# Reshaping an antibody against a bacterial transcriptional regulator

Our target was a transcriptional regulator from Enterobacteriaceae, possibly just one domain: MTLTQIHALLAVLEYGGFTEASKRLYMTQSAVSQAISALEDELGVDILIRERRKEIEITAAGSRIVRHLRAIQRDVNAVKEIAEQEKTNPTRTLRIGCFPSACACILPRCDSLF

We began with this antibody Fv: VH: QVQLQQSRAELARPGASVKMSCKASGYIFELHSMQWVKQRPGQALEWIGYIFIFTQYPKNNQKFKDKATLTADKSSSTAYMQLSSLTSDDSAVYYCARRKSNKAYWGQGTTLTVSS VL: DIVLTQSPAILSVTPGDSVSLSCRASQSVDDDLHWYQQRSHESPRLLITYENRLASGIPSRFSGNGSGTDFTLNINSVETEDFGMYFCQQDDDYPDTFGGGTKLEIK

Modelled complex:
Amino acid sequence: MTLTQIHALLAVLEYGGFTEASKRLYMTQSAVSQAISALEDELGVDILIRERRKEIEITAAGSRIVRHLRAIQRDVNAVKEIAEQEKTNPTRTLRIGCFPSACACILPRCDSLF
Amino acid sequence: QVQLQQSRAELARPGASVKMSCKASGYIFELHSMQWVKQRPGQALEWIGYIFIFTQYPKNNQKFKDKATLTADKSSSTAYMQLSSLTSDDSAVYYCARRKSNKAYWGQGTTLTVSS
Amino acid sequence: DIVLTQSPAILSVTPGDSVSLSCRASQSVDDDLHWYQQRSHESPRLLITYENRLASGIPSRFSGNGSGTDFTLNINSVETEDFGMYFCQQDDDYPDTFGGGTKLEIK
Repeated sequence: MTLTQIHALLAVLEYGGFTEASKRLYMTQSAVSQAISALEDELGVDILIRERRKEIEITAAGSRIVRHLRAIQRDVNAVKEIAEQEKTNPTRTLRIGCFPSACACILPRCDSLF
Repeated sequence: QVQLQQSRAELARPGASVKMSCKASGYIFELHSMQWVKQRPGQALEWIGYIFIFTQYPKNNQKFKDKATLTADKSSSTAYMQLSSLTSDDSAVYYCARRKSNKAYWGQGTTLTVSS
Repeated sequence: DIVLTQSPAILSVTPGDSVSLSCRASQSVDDDLHWYQQRSHESPRLLITYENRLASGIPSRFSGNGSGTDFTLNINSVETEDFGMYFCQQDDDYPDTFGGGTKLEIK
């Protein structure tokens, strides 16, 4: 299960279809569809009902799963927001506890230890 | 047994707004879409749009973009359609409907009469 | 918008006759063509979905065929309960559209 797959599914639901989701994600419609199918295959359940109509409907299992996927997406966004705040805090970025060569090993935030 | 129960007939004046309801039972309301259709006397059916209940996402026919507003209340299993700026052309029977595979479910219709 | 043109507008028959109703689309709708019956003062009733699939609970005297732009609803041995209006509908492209209808009436 990947973050790209989760994002593709949630975008289709939020924007009402594969076409609009593909535009918002800068992906092809086929790539969006494949991401969602791969997620469904891994979980062993269908999440979307893809009738021959263009409209999107959701399975009972899907509605329960999507609640948790939305929570995962919110936490991913929170992580990104924290990281962005760290970039805009000059005091933390001015710490000199780590040279480029030392920070390239394992700990990209060597200054956080001080 | 799937049932769609629509609100009673409405009589309205030109320029007013009305909001009609479609109460669903016999299935999990929030998983599906609800369609709305207009039928003027002696005329063809016109598709107004649908609303996907889970996300509250509406899709309207452009002809009805400024006329009809589709909403739903998950807790009461009820879909709503509000018609604004009423004219005599809005006098019609309005249906809610749901189609799944080889089955279709229609409400009994709500008659709207717009007169001065 | 996809225009669906139904013919004839009125079809007068005797019970027991077999009839065919035509629906033509202004552009291809693939097999996304459905047929409805509407008796006086009733809601529409689905007869055929996806051009040739019989809807749940519909007698086998109803059948559909065609593809693309040219579609036919067949009623073998019309019964008295079959008189009323018949509409085709497409949902291949938004907005969904309906044909103007064929009235099936007793001769």

The site joined a loop, Ile49 to Thr59, with helical surfaces around Leu13 and from Ala60 to Arg70. The heavy chain (HC) lay along Glu55 to Ile58 and against the helices, while the light chain (LC) faced the basic run Arg52, Arg53, Lys54.

Residues labelled HC or LC are the antibody's, and all others are the target's; numbering is sequential along each chain. However plausible, these structures and binding effects were only predicted, never measured. Each round modified the template, our best design up to then.

## Round 1

We began with HC Leu31Val and LC Asp32Trp. The leucine rested on Ile58, Thr59 and Ala60; the aspartate grazed Arg52. The modelled interface was plausibly less stable, so we kept the template.

Valine retained a backbone hydrogen bond and packing with Ile58 alone. Tryptophan lay against Arg52 and Arg53, but LC Asp31 lost its salt bridge to Arg52. Either loss could have mattered.

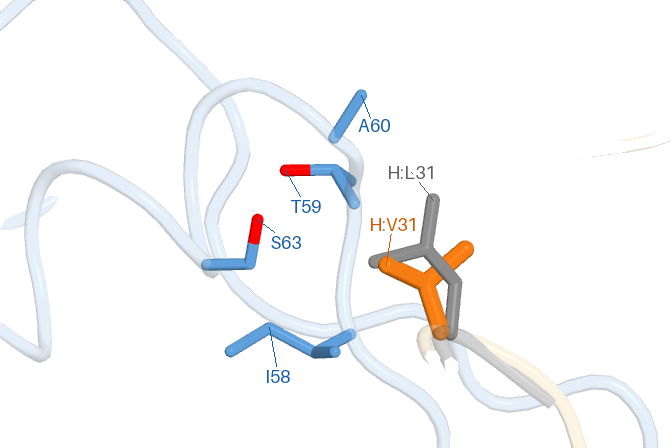
HC Leu31Val beside Ile58, Thr59 and Ala60, with the old side chain gray, the new one orange and target residues blue. Each close-up shows one of several predicted models, with close polar atoms joined by dashes; the discussion ignores those that don't recur across predictions.

## Round 2

Next came HC Ser33Thr and HC Phe52Arg. The serine made a backbone hydrogen bond to Glu57; the phenylalanine touched Leu13, Ile56, Glu57 and Ile58. Predicted binding was greatly diminished, and we discarded the mutant.

No reliable pose emerged. Putting a charge into that largely hydrophobic patch was the likelier problem.

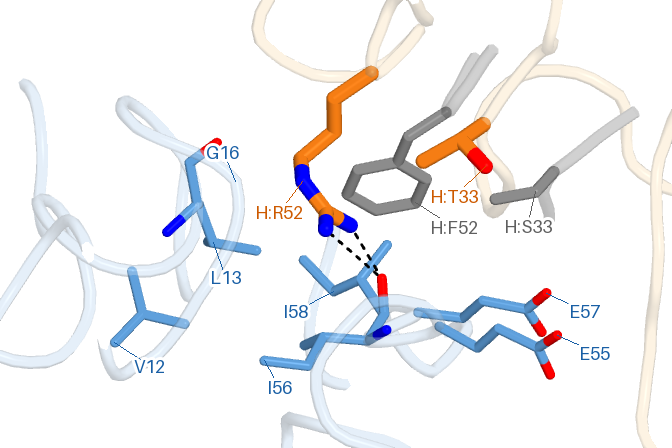
HC Phe52Arg and HC Ser33Thr near Leu13, Ile56, Glu57 and Ile58.

## Round 3

We paired HC Ser33Asp, at the Glu57 contact, with HC Phe54Tyr, whose original ring covered Ile58, Ser63, Val66 and Arg70. When these entered the template, predicted binding declined sharply, and neither was kept.

The model could not place the antibody with confidence. Aspartate may have been repelled by Glu55 and Glu57.

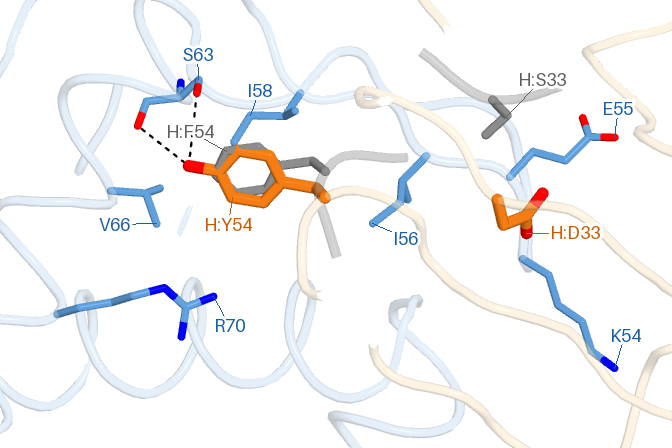
HC Phe54Tyr and HC Ser33Asp with Glu55, Ile58, Ser63, Val66 and Arg70.

## Round 4

The binder was altered by HC Tyr57Asn and HC Ser101Phe. The tyrosine lay over Tyr15 and Gly16; the serine brushed Glu51. The computed grip was much loosened, so the template stayed.

Without a trustworthy pose, we could only suspect lost ring packing or crowding near Glu51.

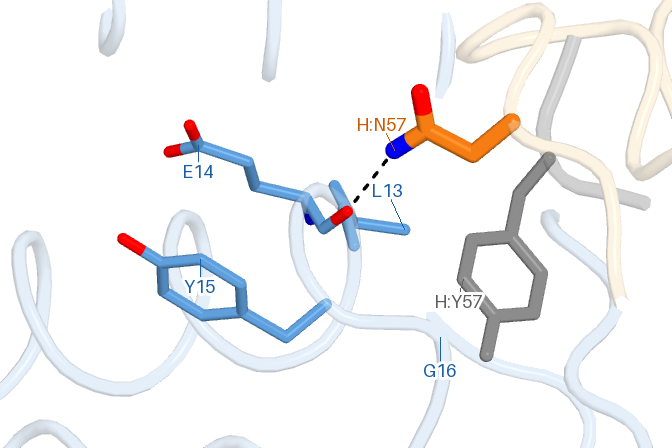
HC Tyr57Asn beside Tyr15 and Gly16.

## Round 5

Then came HC Lys100Arg and LC Arg53Thr. The lysine hardly reached Glu51, and the arginine sat near the target's similarly charged Arg52. Predicted affinity turned out higher, and this became the template.

The new arginine only skimmed Ile49 and Glu51, and threonine made no lasting contact. Relieved repulsion was a reasonable explanation, though neither change was tested alone.

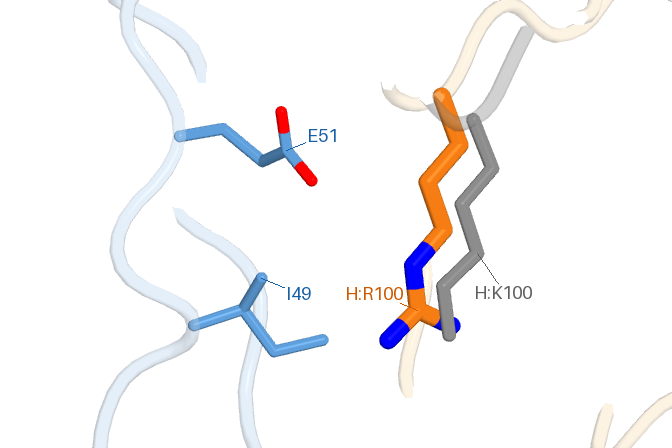
HC Lys100Arg near Ile49 and Glu51.

## Round 6

We tried HC Leu31Asp and HC Thr55Ser. The leucine spanned Ile58 to Ala60; the threonine touched Leu13 and hydrogen-bonded to its backbone. The modelled interface was plausibly far less stable, and we dropped both.

The pose was unresolved. A new negative charge near Glu57 might have been costly, as might losing threonine's methyl group.

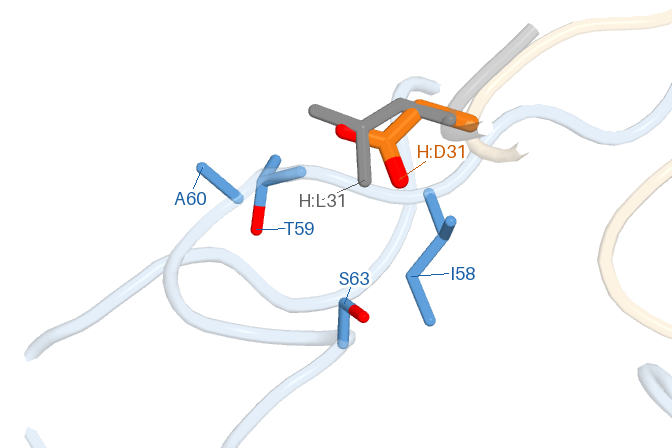
HC Leu31Asp beside Ile58, Thr59, Ala60 and Ser63.

## Round 7

HC Leu31Asn was combined with HC Ser33Thr, replacing the leucine along Ile58 to Ala60 and the serine bonded to Glu57. The mutant's predicted binding was enhanced, and we adopted it.

Asparagine kept the Ile58 contacts and added hydrogen bonds to Ser63 and the Thr59 backbone. Threonine packed against Glu55 and Glu57, gaining another hydrogen bond to Glu57. Neutral polar groups apparently suited this stretch, which also pointed to HC Arg52 as the trouble in round 2.

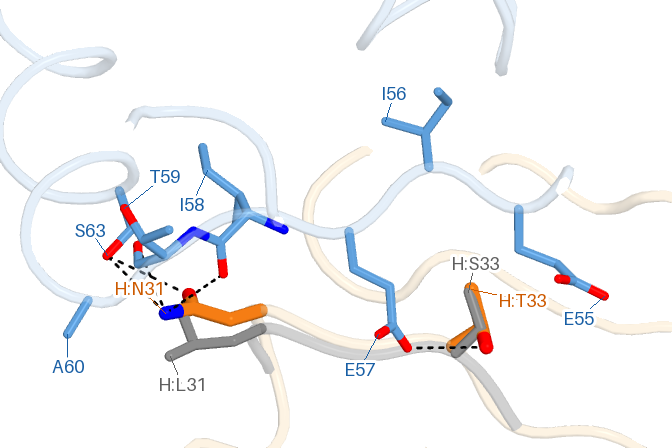
HC Leu31Asn and HC Ser33Thr with Glu55, Glu57, Ile58, Thr59 and Ser63.

## Round 8

HC Phe54Tyr returned, now with LC Tyr50Asp. The phenylalanine touched Ile58, Ser63 and Val66; the tyrosine leaned on Arg52. With these introduced, predicted binding declined, and the template stood.

The new tyrosine hydrogen-bonded to the Ser63 backbone, but HC Asn31 lost its own bond to Ser63, perhaps through competition. Aspartate touched Arg52 without forming a salt bridge, probably a poor trade for a ring.

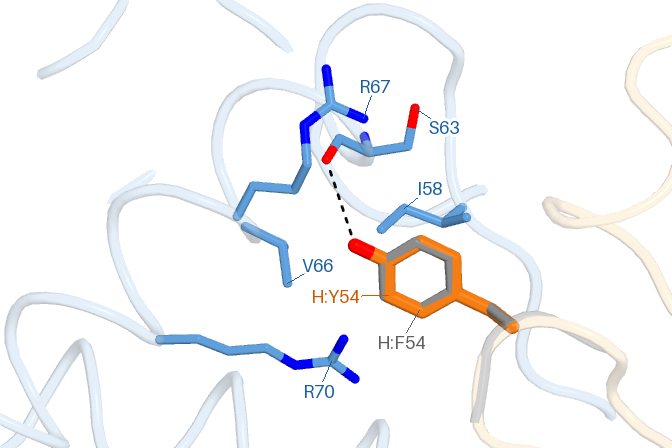
HC Phe54Tyr among Ile58, Ser63, Val66 and Arg70.

## Round 9

We altered the binder by HC Thr33Val and HC Arg99Trp. The threonine engaged Glu55 and Glu57; the arginine made a backbone hydrogen bond to Arg53, despite their like charges. The expected grip loosened greatly, and we kept neither.

No dependable pose was found. Valine lacked a hydroxyl for Glu57, and tryptophan may have been too bulky.

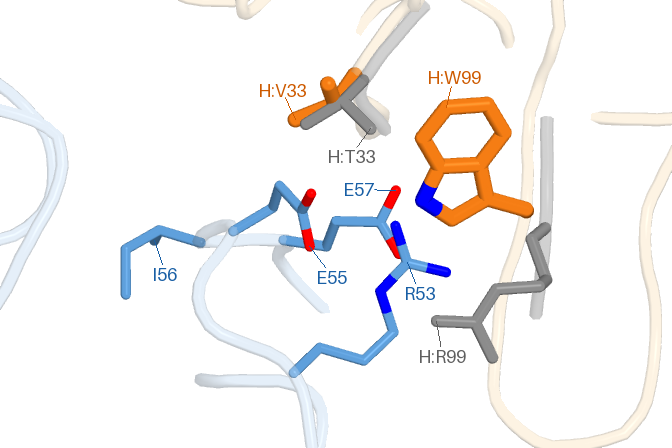
HC Thr33Val and HC Arg99Trp, overlaid on the template's pose, near Arg53, Glu55 and Glu57.

## Round 10

Next were HC Thr55Leu and LC Asp32His. The threonine touched Leu13 and Glu14 and bonded to the Leu13 backbone; the aspartate now formed a salt bridge with Arg52. Predicted affinity came out far lower, leaving the template in place.

Leucine kept only the Leu13 packing, and histidine scarcely met Arg52. Losing two polar anchors probably outweighed a new hydrogen bond from LC Tyr50 to the Arg53 backbone.

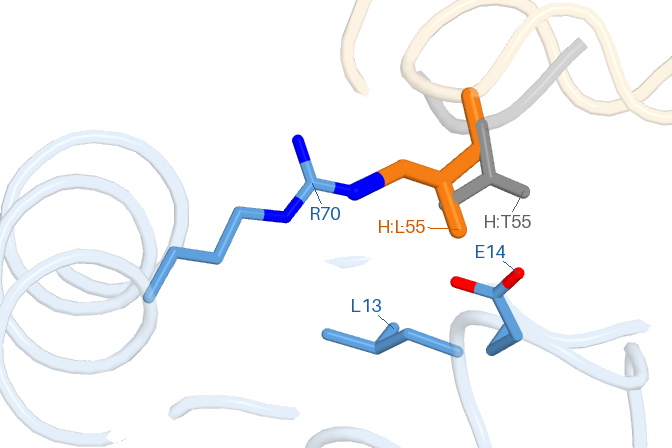
HC Thr55Leu beside Leu13 and Glu14.

## Round 11

HC Phe52Leu and HC Arg99Ile replaced the ring between Leu13 and Ile58 and the arginine beside Arg53. The modelled interface was plausibly much less stable, and we set the pair aside.

The antibody's position was uncertain. Leucine, though hydrophobic, may have covered too little of the patch.

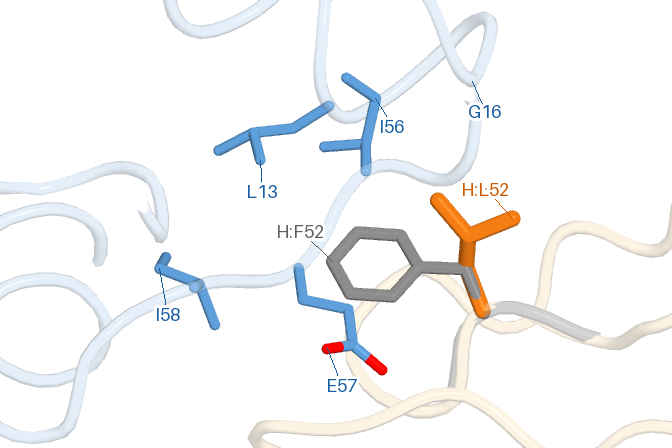
HC Phe52Leu, overlaid on the template's pose, near Leu13, Ile56 and Ile58.

## Round 12

HC Phe52Tyr and HC Phe54Leu changed both rings touching Ile58, one reaching Leu13 and the other Val66. Predicted binding was severely diminished, so both phenylalanines stayed.

We obtained no credible pose. A buried hydroxyl or a smaller packing surface could each have been responsible.

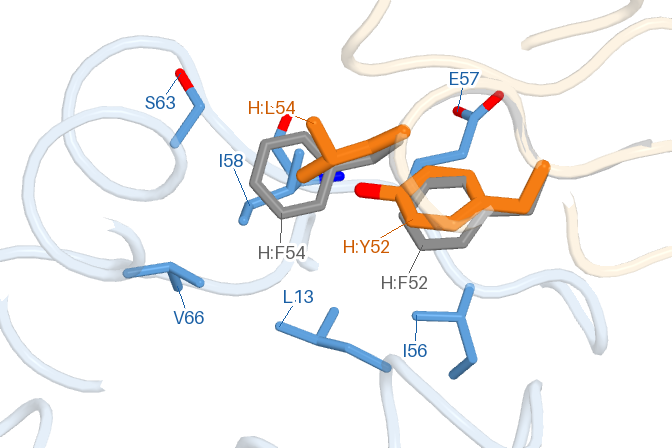
HC Phe52Tyr and HC Phe54Leu, overlaid on the template's pose, with Leu13, Ile58 and Val66.

## Round 13

HC Arg99Ile reappeared, alongside LC Asp96Tyr. The arginine faced Arg53; the aspartate formed a salt bridge with Lys54 but sat near Glu55. When these entered the template, predicted binding improved, and both were carried forward.

Isoleucine kept the backbone bond and packed against Arg53, while tyrosine packed and hydrogen-bonded with Glu55. HC Glu30 also gained a salt bridge to Arg67. Removing two repulsions likely repaid the lost Lys54 bridge, and HC Leu52 now looked the likelier cause in round 11.

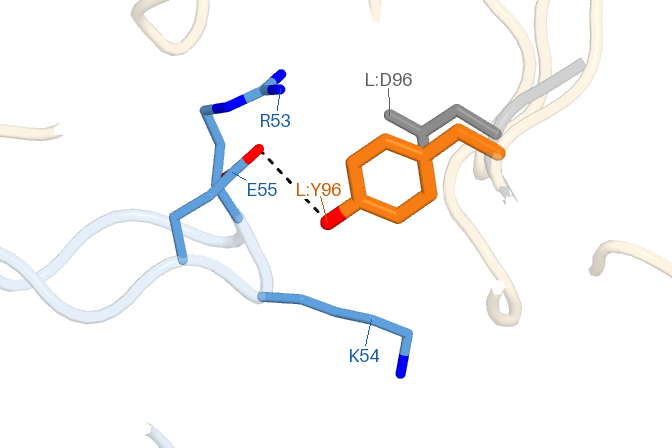
LC Asp96Tyr beside Arg53, Lys54 and Glu55.

## Round 14

The binder was altered by LC Tyr50Gln and LC Asp91Gln. The tyrosine rested on Arg52; the aspartate formed a salt bridge with Arg53. Its computed grip loosened, and we retained the template.

LC Gln50 barely reached Arg52, LC Gln91 offered Arg53 only a hydrogen bond, and HC Ser101 lost its bond to Glu51. These arginines seemed to prefer a ring and a charge.

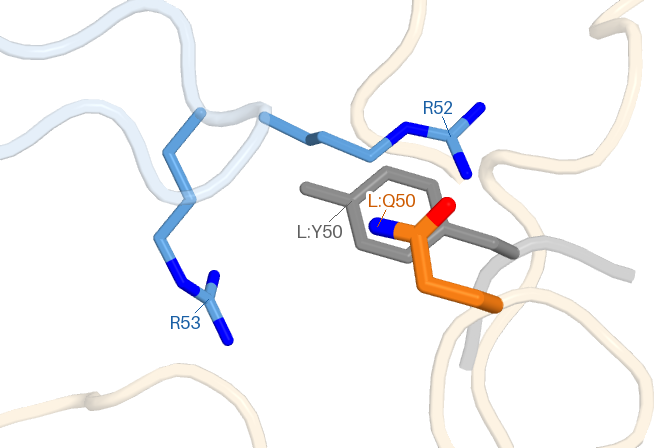
LC Tyr50Gln near Arg52 and Arg53.

## Round 15

We made HC Tyr57Phe and HC Pro58Val. The tyrosine covered Tyr15 and Gly16; the proline had no persistent target contact. Predicted affinity turned out higher, and we kept both.

Phenylalanine touched the same residues, and valine stayed clear of the target. LC Tyr50 gained a hydrogen bond to the Arg52 backbone, but the local contacts did not explain the improvement.

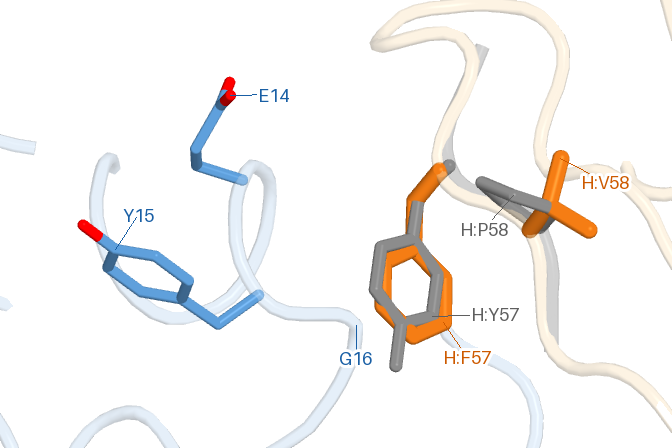
HC Tyr57Phe and HC Pro58Val near Glu14, Tyr15 and Gly16.

## What the predictions favored

The best design combined the changes from rounds 5, 7, 13 and 15, and had a confidently modelled interface with far better predicted binding than the start: VH: QVQLQQSRAELARPGASVKMSCKASGYIFENHTMQWVKQRPGQALEWIGYIFIFTQFVKNNQKFKDKATLTADKSSSTAYMQLSSLTSDDSAVYYCARIRSNKAYWGQGTTLTVSS VL: DIVLTQSPAILSVTPGDSVSLSCRASQSVDDDLHWYQQRSHESPRLLITYENTLASGIPSRFSGNGSGTDFTLNINSVETEDFGMYFCQQDDDYPYTFGGGTKLEIK

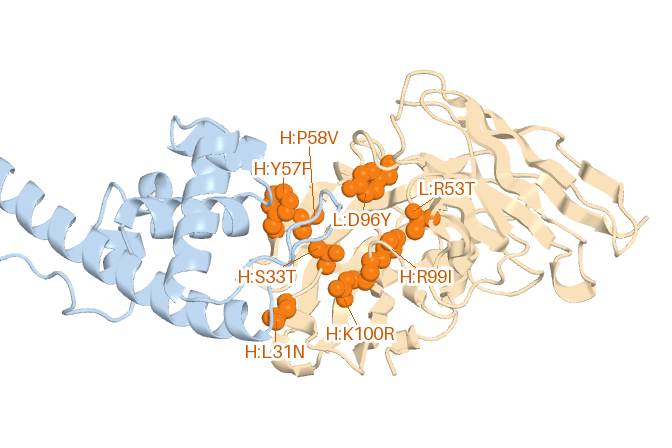
The final complex, with the target pale blue, the binder pale orange and side chains differing from the start as orange spheres.

Because changes came in pairs, individual preferences remained inferences. The predictions favored phenylalanines at HC 52 and 54 over the hydrophobic surface of Leu13, Ile56, Ile58 and Val66, and another ring at HC 57 over Tyr15 and Gly16. They favored neutral hydrogen-bonding side chains nearby: HC Asn31 for Thr59 and Ser63, HC Thr33 for Glu57, HC Thr55 for Leu13 and LC Tyr96 for Glu55.

The target's Arg52 and Arg53 were best met by aspartates at LC 31, 32 and 91, with packing from LC Tyr50 and HC Ile99. The things to avoid were positive charges facing those arginines, negative charges beside Glu55 and Glu57, and replacing the central phenylalanines, even with close relatives.